Interviewer: The target is a DUF4157 domain-containing protein from bacteria of the candidate phyla, with this sequence: MKLHFSYNIEKDIENFINGTRAVNSKKPTKFQTSFSEKYGDNFETEKVKAFIEGQYKINGFDVDKEIVAVEERWKITEPIFVERVEKIFGISYPAPIITVYLTHNERCTYNIRQNYFFVRIGSEFSNNTIMHELLHFYTWHAFGKKLLDEGLSKLAYNDVKESLTELLNLEFSDLLNGKRDEGYPQNQEMRTKIREIWQVKKDISTLIQKLVSETISTK

The starting design is a 68-residue minibinder: YADFDFEDSDFYDFVNDLKTMIYLLEKKGPSEKEKAALWKEIEELAYEFFKLEGLDREDADEFLKMLR

How does it sit on the target?

Designer: The structures and binding outcomes here are all computed estimates, not measurements. The binder uses mainly its opening loop and first helix. In the loop, Phe6 rests against target Trp140, Leu148 and Lys154, while Asp5 and Glu7 form salt bridges with target Arg113. Along the helix, Asp10, Asp17 and Lys19 pair with target Arg21, Arg107 and Asp159, respectively, and Asn16 hydrogen-bonds to target Asn158. From the second helix, Phe49 and Glu53 reach target Arg21.

Interviewer: Do F6Q, V15R and F49V together make the association less stable?

Designer: Yes, it is predicted to be far less stable, so the start remains the working design. The mutations disturb three contacts: binder Phe6 with the patch around target Trp140, Val15 with target Leu155, and Phe49 with target Arg21. Putting polar or charged groups against nonpolar surfaces may be costly, but the mutant cannot be placed reliably, and no single mutation can be blamed.

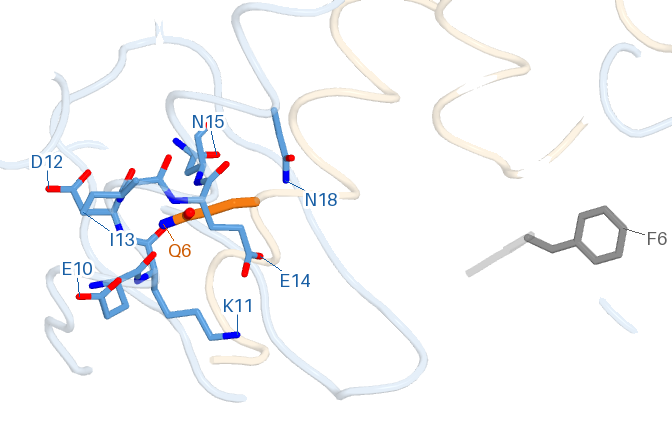
F6Q is laid onto the earlier design's pose near target Glu10, Ile13 and Asn18, with the old side chain gray, the new one orange and target residues blue. The close-ups each come from a single predicted structure, whose polar contacts are dashed; a bond that most other predictions lack is treated as absent in the text.

Interviewer: Is D8S a help, a hindrance, or neither for binding?

Designer: A predicted help, and it joins the working design. Aspartate and serine at this loop position both only graze target Tyr110 and Asn111, so the contacts don't explain the gain.

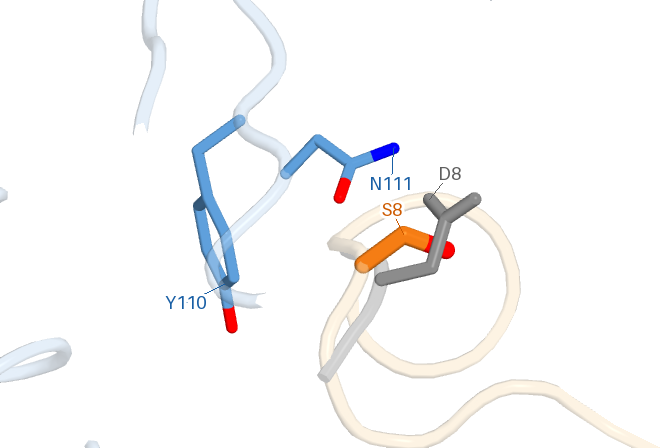
D8S is shown beside target Tyr110 and Asn111.

Interviewer: How's binding affected by D17Q?

Designer: It isn't, really, in the prediction, so Asp17 stays. Glutamine still lies against target Val23 but gives up the salt bridge to target Arg107. Other changes along the first helix, including a hydrogen bond from binder Asn16 to target Glu162, may compensate.

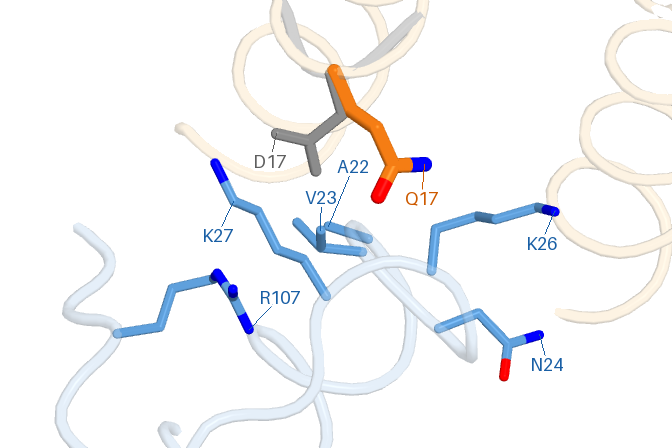
D17Q is shown with target Ala22, Val23 and Arg107.

Interviewer: Do F6W, N16I and T20W destabilize the complex?

Designer: Yes, computed stability falls sharply, and the mutant is dropped. In the working design, Phe6 touches target Leu148 and Lys154, while Asn16 and Thr20 hydrogen-bond to target Asn158 and Gln186. Two bulky tryptophans could crowd the interface, and isoleucine's side chain cannot hydrogen-bond, but there is no dependable model of the complex to check this against.

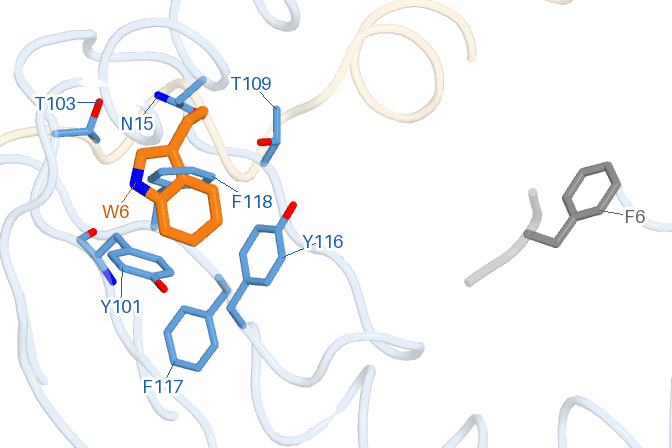
F6W is laid onto the earlier design's pose, with target Tyr101, Tyr116 and Phe118 among the residues drawn.

Interviewer: What's your verdict on F49Y: help, hindrance or neither?

Designer: Neither, by the prediction, so Phe49 stays. In the working design this second-helix ring only brushes target Arg21. Tyrosine lies more fully against it, to no evident benefit.

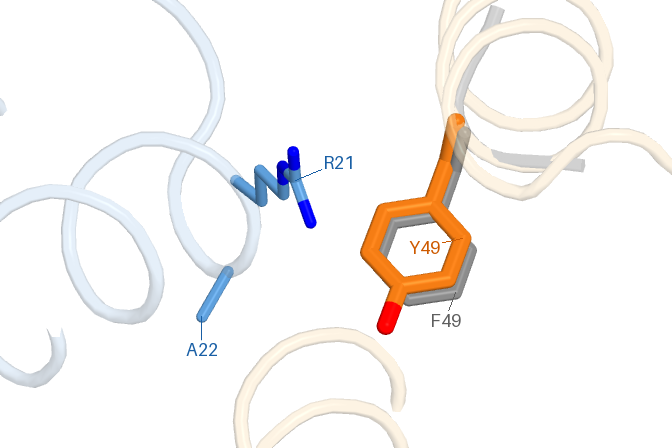
F49Y is shown beside target Arg21 and Ala22.

Interviewer: How does M66E affect binding?

Designer: Positively, by a large predicted margin, and it is carried forward. Met66, in the binder's third helix, hardly reaches target Ser153 and Leu155. Glutamate hydrogen-bonds to that serine and rests against the leucine, so the site seems to suit a short nonpolar stem with a strong acceptor at its tip. Elsewhere, binder Asn16 gains a hydrogen bond to target Glu162, and binder Ala2 loses its backbone bond to target Lys154.

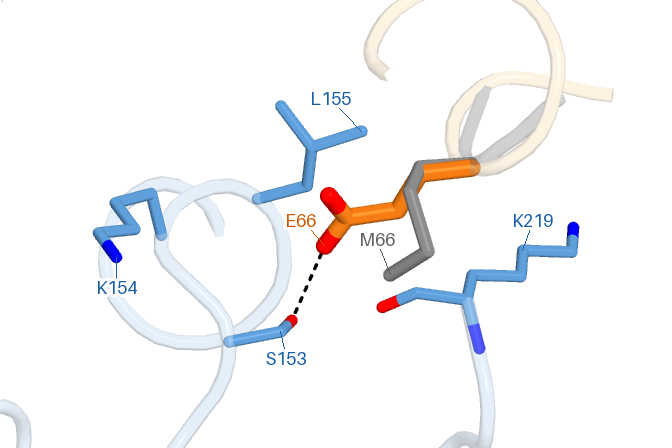
M66E is shown with target Ser153, Lys154 and Leu155.

Interviewer: Do F11Y, N16W and E66Q make the association less stable?

Designer: Yes, much less stable as modelled, and none is kept. Binder Phe11 and Glu66 both lean on target Leu155, and binder Asn16 bonds to target Asn158 and Glu162 beside Tyr184. Tryptophan may be too large for that polar site, but the mutant has no trustworthy placement, and any of the three could contribute.

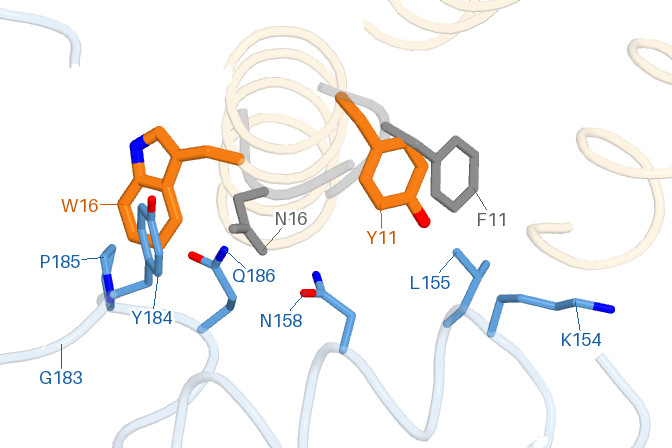
N16W and F11Y are laid onto the earlier design's pose near target Leu155, Asn158 and Tyr184.

Interviewer: Are D10E and D56S a help, a hindrance, or neither?

Designer: A help, as computed, and both enter the working design. Binder Glu10 trades aspartate's salt bridge with target Arg21 for a hydrogen bond to target Asn18, while binder Tyr1 and Phe11 settle against target Lys154. Loop position 56 has no lasting contact with the target either way, though that doesn't rule out a share of the credit.

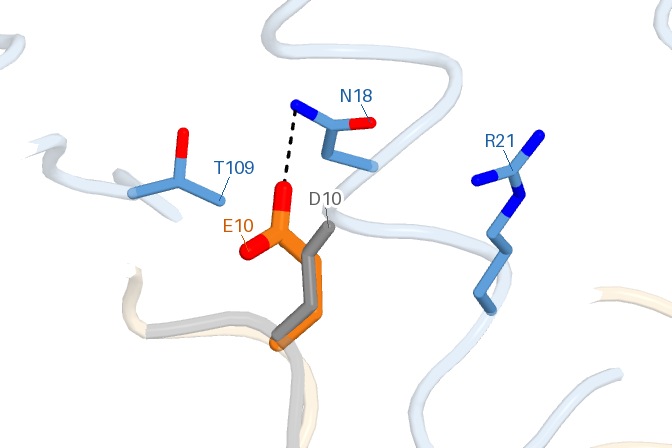
D10E is shown with target Asn18, Arg21 and Thr109.

Interviewer: How's binding affected by F4I, F6V and Y12F?

Designer: Positively, the prediction says, and all three are kept. Binder Ile4 reaches target Lys154, where Phe4 had no stable contact. Val6 also touches that lysine and exchanges target Leu148 for Trp140. Phe12 keeps the tyrosine's contacts with target Tyr157, Asn158 and Lys161, and adds Lys154. Binder Ala2 regains its backbone bond too. Gathering nonpolar groups around the lysine's long carbon chain may explain the joint gain.

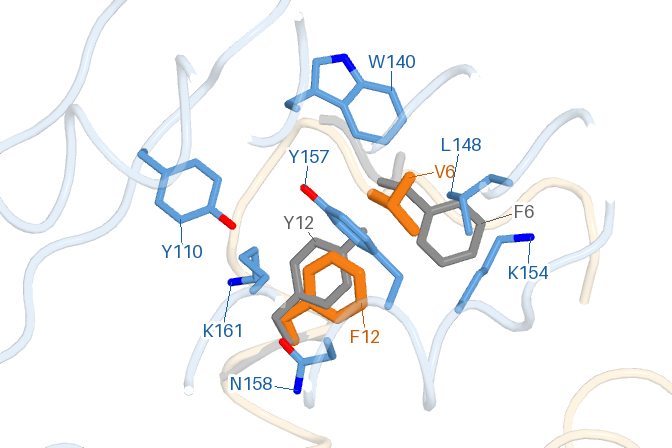
Y12F and F6V are shown with target Trp140, Lys154, Tyr157 and Asn158.

Interviewer: Does E53Q make the complex less stable?

Designer: No, predicted stability is about the same, and Glu53 stays. Glutamine loses the salt bridge from the second helix to target Arg21 and finds no regular partner, which suggests that this bridge contributes little.

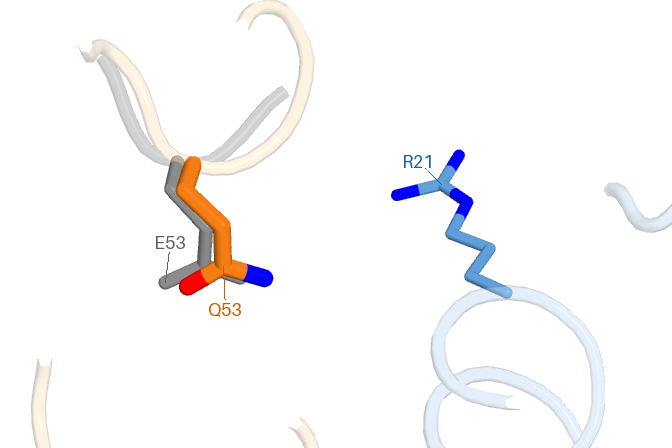
E53Q is shown beside target Arg21.

Interviewer: Do S9M, E10Y and N16Q help, hinder, or do neither?

Designer: They hinder predicted binding and are set aside. Binder Met9 keeps the backbone-to-backbone bond with target Tyr110 but loses serine's additional hydrogen bond there. Tyr10 loses the bond to target Asn18, and Gln16 bonds to target Asn187 in place of Glu162. These changes in the first helix may together outweigh a new salt bridge from binder Asp13 to target Arg107.

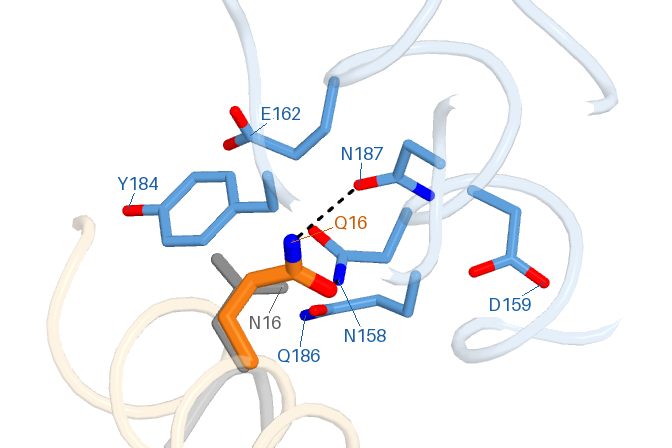
N16Q is shown with target Asn158, Glu162, Tyr184 and Asn187.

Interviewer: What do A2L, F14Y and E53V do to binding?

Designer: They weaken it in the model, so the working design stands. Binder Leu2 keeps the backbone bond to target Lys154. Tyr14 holds target Ala22 but loses Val23, Val53 cannot pair with target Arg21, and binder Glu10 leaves target Asn18 for that arginine. E53Q loses the same bridge harmlessly, so a hydroxyl beside a nonpolar patch is a plausible cause, though it is not isolated.

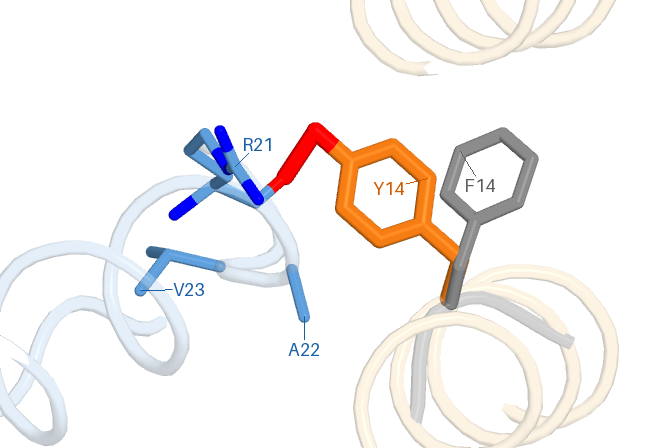
F14Y is shown with target Arg21, Ala22 and Val23.

Interviewer: Does N16M make the association less stable?

Designer: No, computed stability hardly moves, and Asn16 stays. Methionine gives up the hydrogen bonds to target Asn158 and Glu162 but lies against both, along with Asp159 and Tyr184, and keeps the backbone bond to target Gln186. Packing by a flexible chain can apparently substitute for those polar bonds.

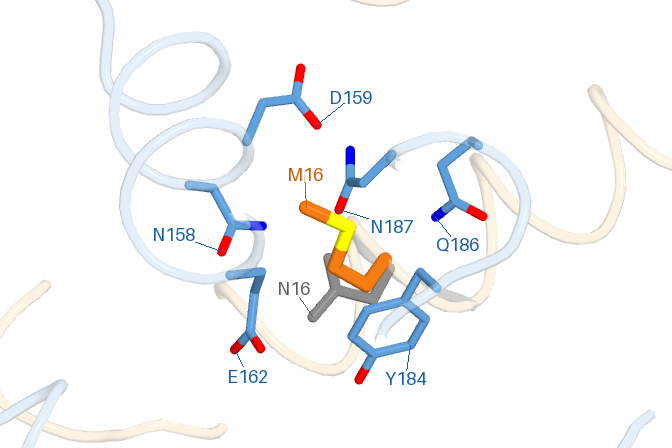
N16M is shown with target Asn158, Asp159, Glu162 and Tyr184.

Interviewer: And your verdict on S8L: help, hindrance or neither?

Designer: Neither, really, for predicted binding, so Ser8 remains. Leucine makes fuller contact with target Asn111, and binder Glu7 picks up target Ile112. Since serine and leucine do about equally well, the earlier gain here may come from removing aspartate's charge.

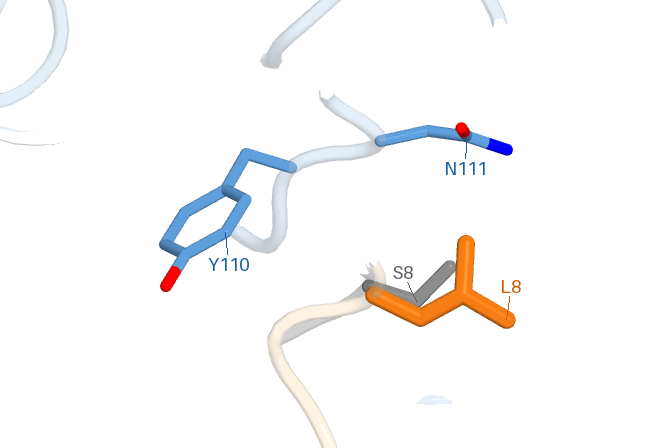
S8L is shown beside target Tyr110 and Asn111.

Interviewer: How's binding affected by E41Q?

Designer: Hardly at all, as modelled, and Glu41 stays. This second-helix glutamate forms a salt bridge with target Lys26, and glutamine loses the contact altogether. Water may compete well for both charges, leaving the pair worth little.

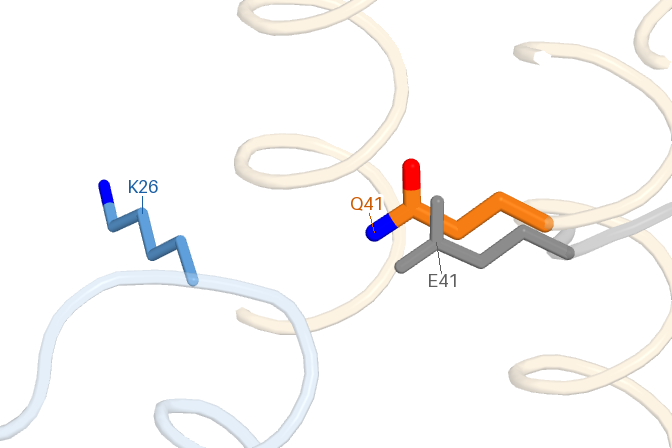
E41Q is shown beside target Lys26.

Interviewer: Do E10V and K33E destabilize the association?

Designer: No, expected stability is much the same, and neither is adopted. Binder Val10 still touches target Asn18, without the hydrogen bond. Position 33, in the second helix, has no consistent target contact with either charge.

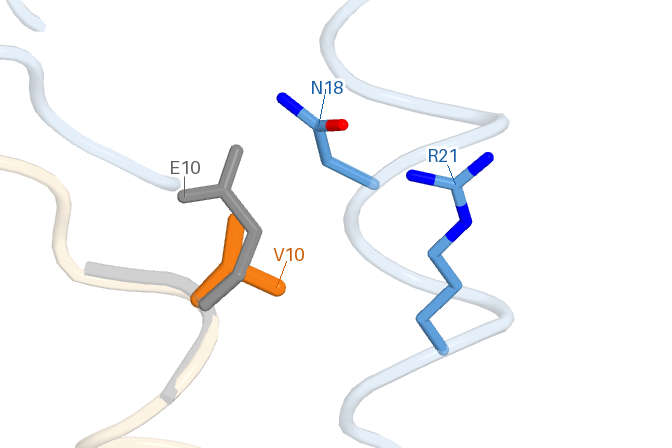
E10V is shown with target Asn18 and Arg21.

Interviewer: Is E10V paired with A2E a help, a hindrance, or neither?

Designer: Neither, according to the prediction, so the working design is unchanged. Binder Glu2 loses the backbone bond to target Lys154, and Val10 again rests on target Asn18 without bonding to it. Neither hydrogen bond looks essential.

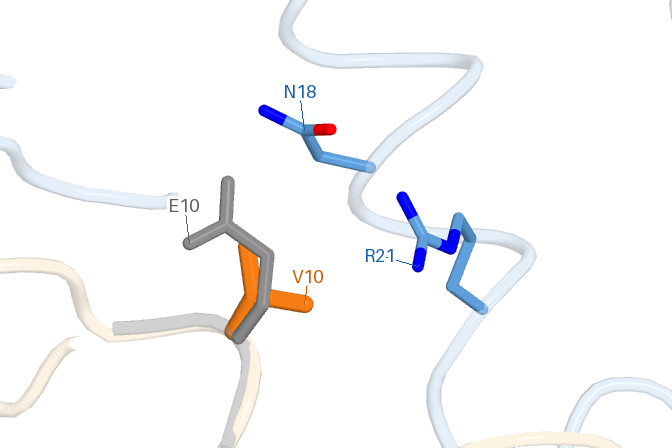
E10V in this mutant is shown beside target Asn18 and Arg21.

Interviewer: How do D13W and N16R affect binding?

Designer: Negatively, in the prediction, and they are not kept. Binder Trp13 lies against target Arg107, which aspartate only skims. Arg16 bonds to target Tyr184 but loses the bonds to target Asn158 and Glu162, and brings its positive charge close to target Arg107. Methionine does without those bonds, so repulsion is a reasonable suspect, although the tryptophan may contribute.

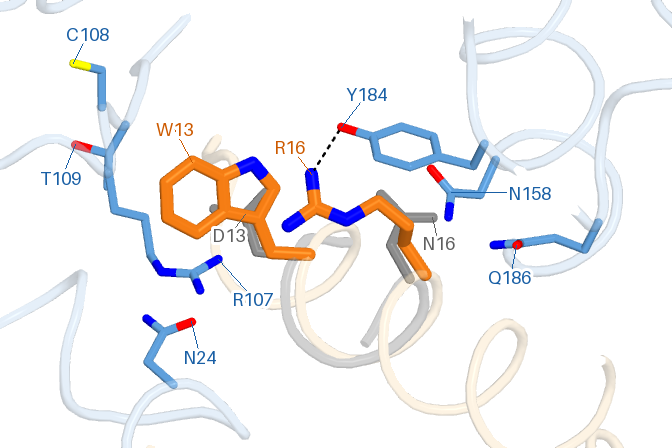
N16R and D13W are shown with target Arg107, Asn158, Tyr184 and Gln186.

Interviewer: Which design comes out best overall?

Designer: The one carrying F4I, F6V, D8S, D10E, Y12F, D56S and M66E. It is predicted to bind far better than the start, with a confidently modelled interface.

Its sequence is: YADIDVESSEFFDFVNDLKTMIYLLEKKGPSEKEKAALWKEIEELAYEFFKLEGLSREDADEFLKELR

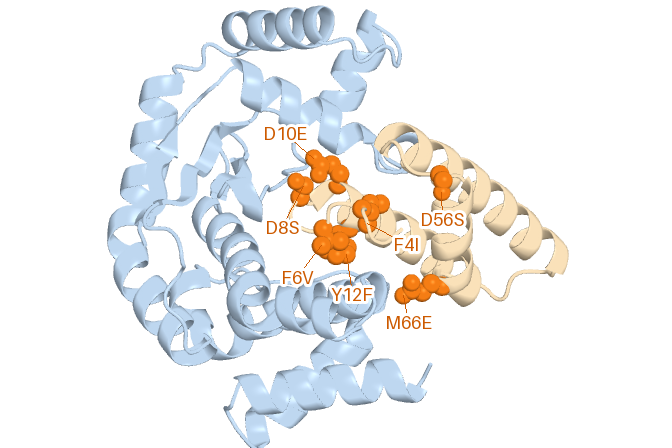
The whole final complex is shown with the target pale blue, the binder pale orange and the side chains that differ from the start as orange spheres.

Interviewer: So what does this target want from a binder?

Designer: The predictions favor close coverage of target Ser153, Lys154 and Leu155. The clearest single gain is glutamate at binder position 66, which bonds to the serine and joins binder Phe11, Val15, Phe63 and Leu67 around the leucine. Around the lysine, they favor nonpolar Ile4, Val6 and Phe12 as a set. At binder position 8, uncharged serine or leucine is preferred to aspartate.

The best model also holds target Ile112 and Tyr110 through the backbones of binder Glu7 and Ser9, and covers target Ala22 and Val23 with Phe14. Binder position 16 accepts asparagine or methionine, and position 10 glutamate or valine. The salt bridges from binder positions 17, 41 and 53 each appear dispensable when removed alone.

The cautions are less certain, because they come from combined mutations. On the binder, the predictions lean against glutamine or tryptophan at 6, a charge at 15, added hydroxyls at 11 and 14, large replacements at 9 and 20, and a bulky or positive side chain at 16, close to target Arg107.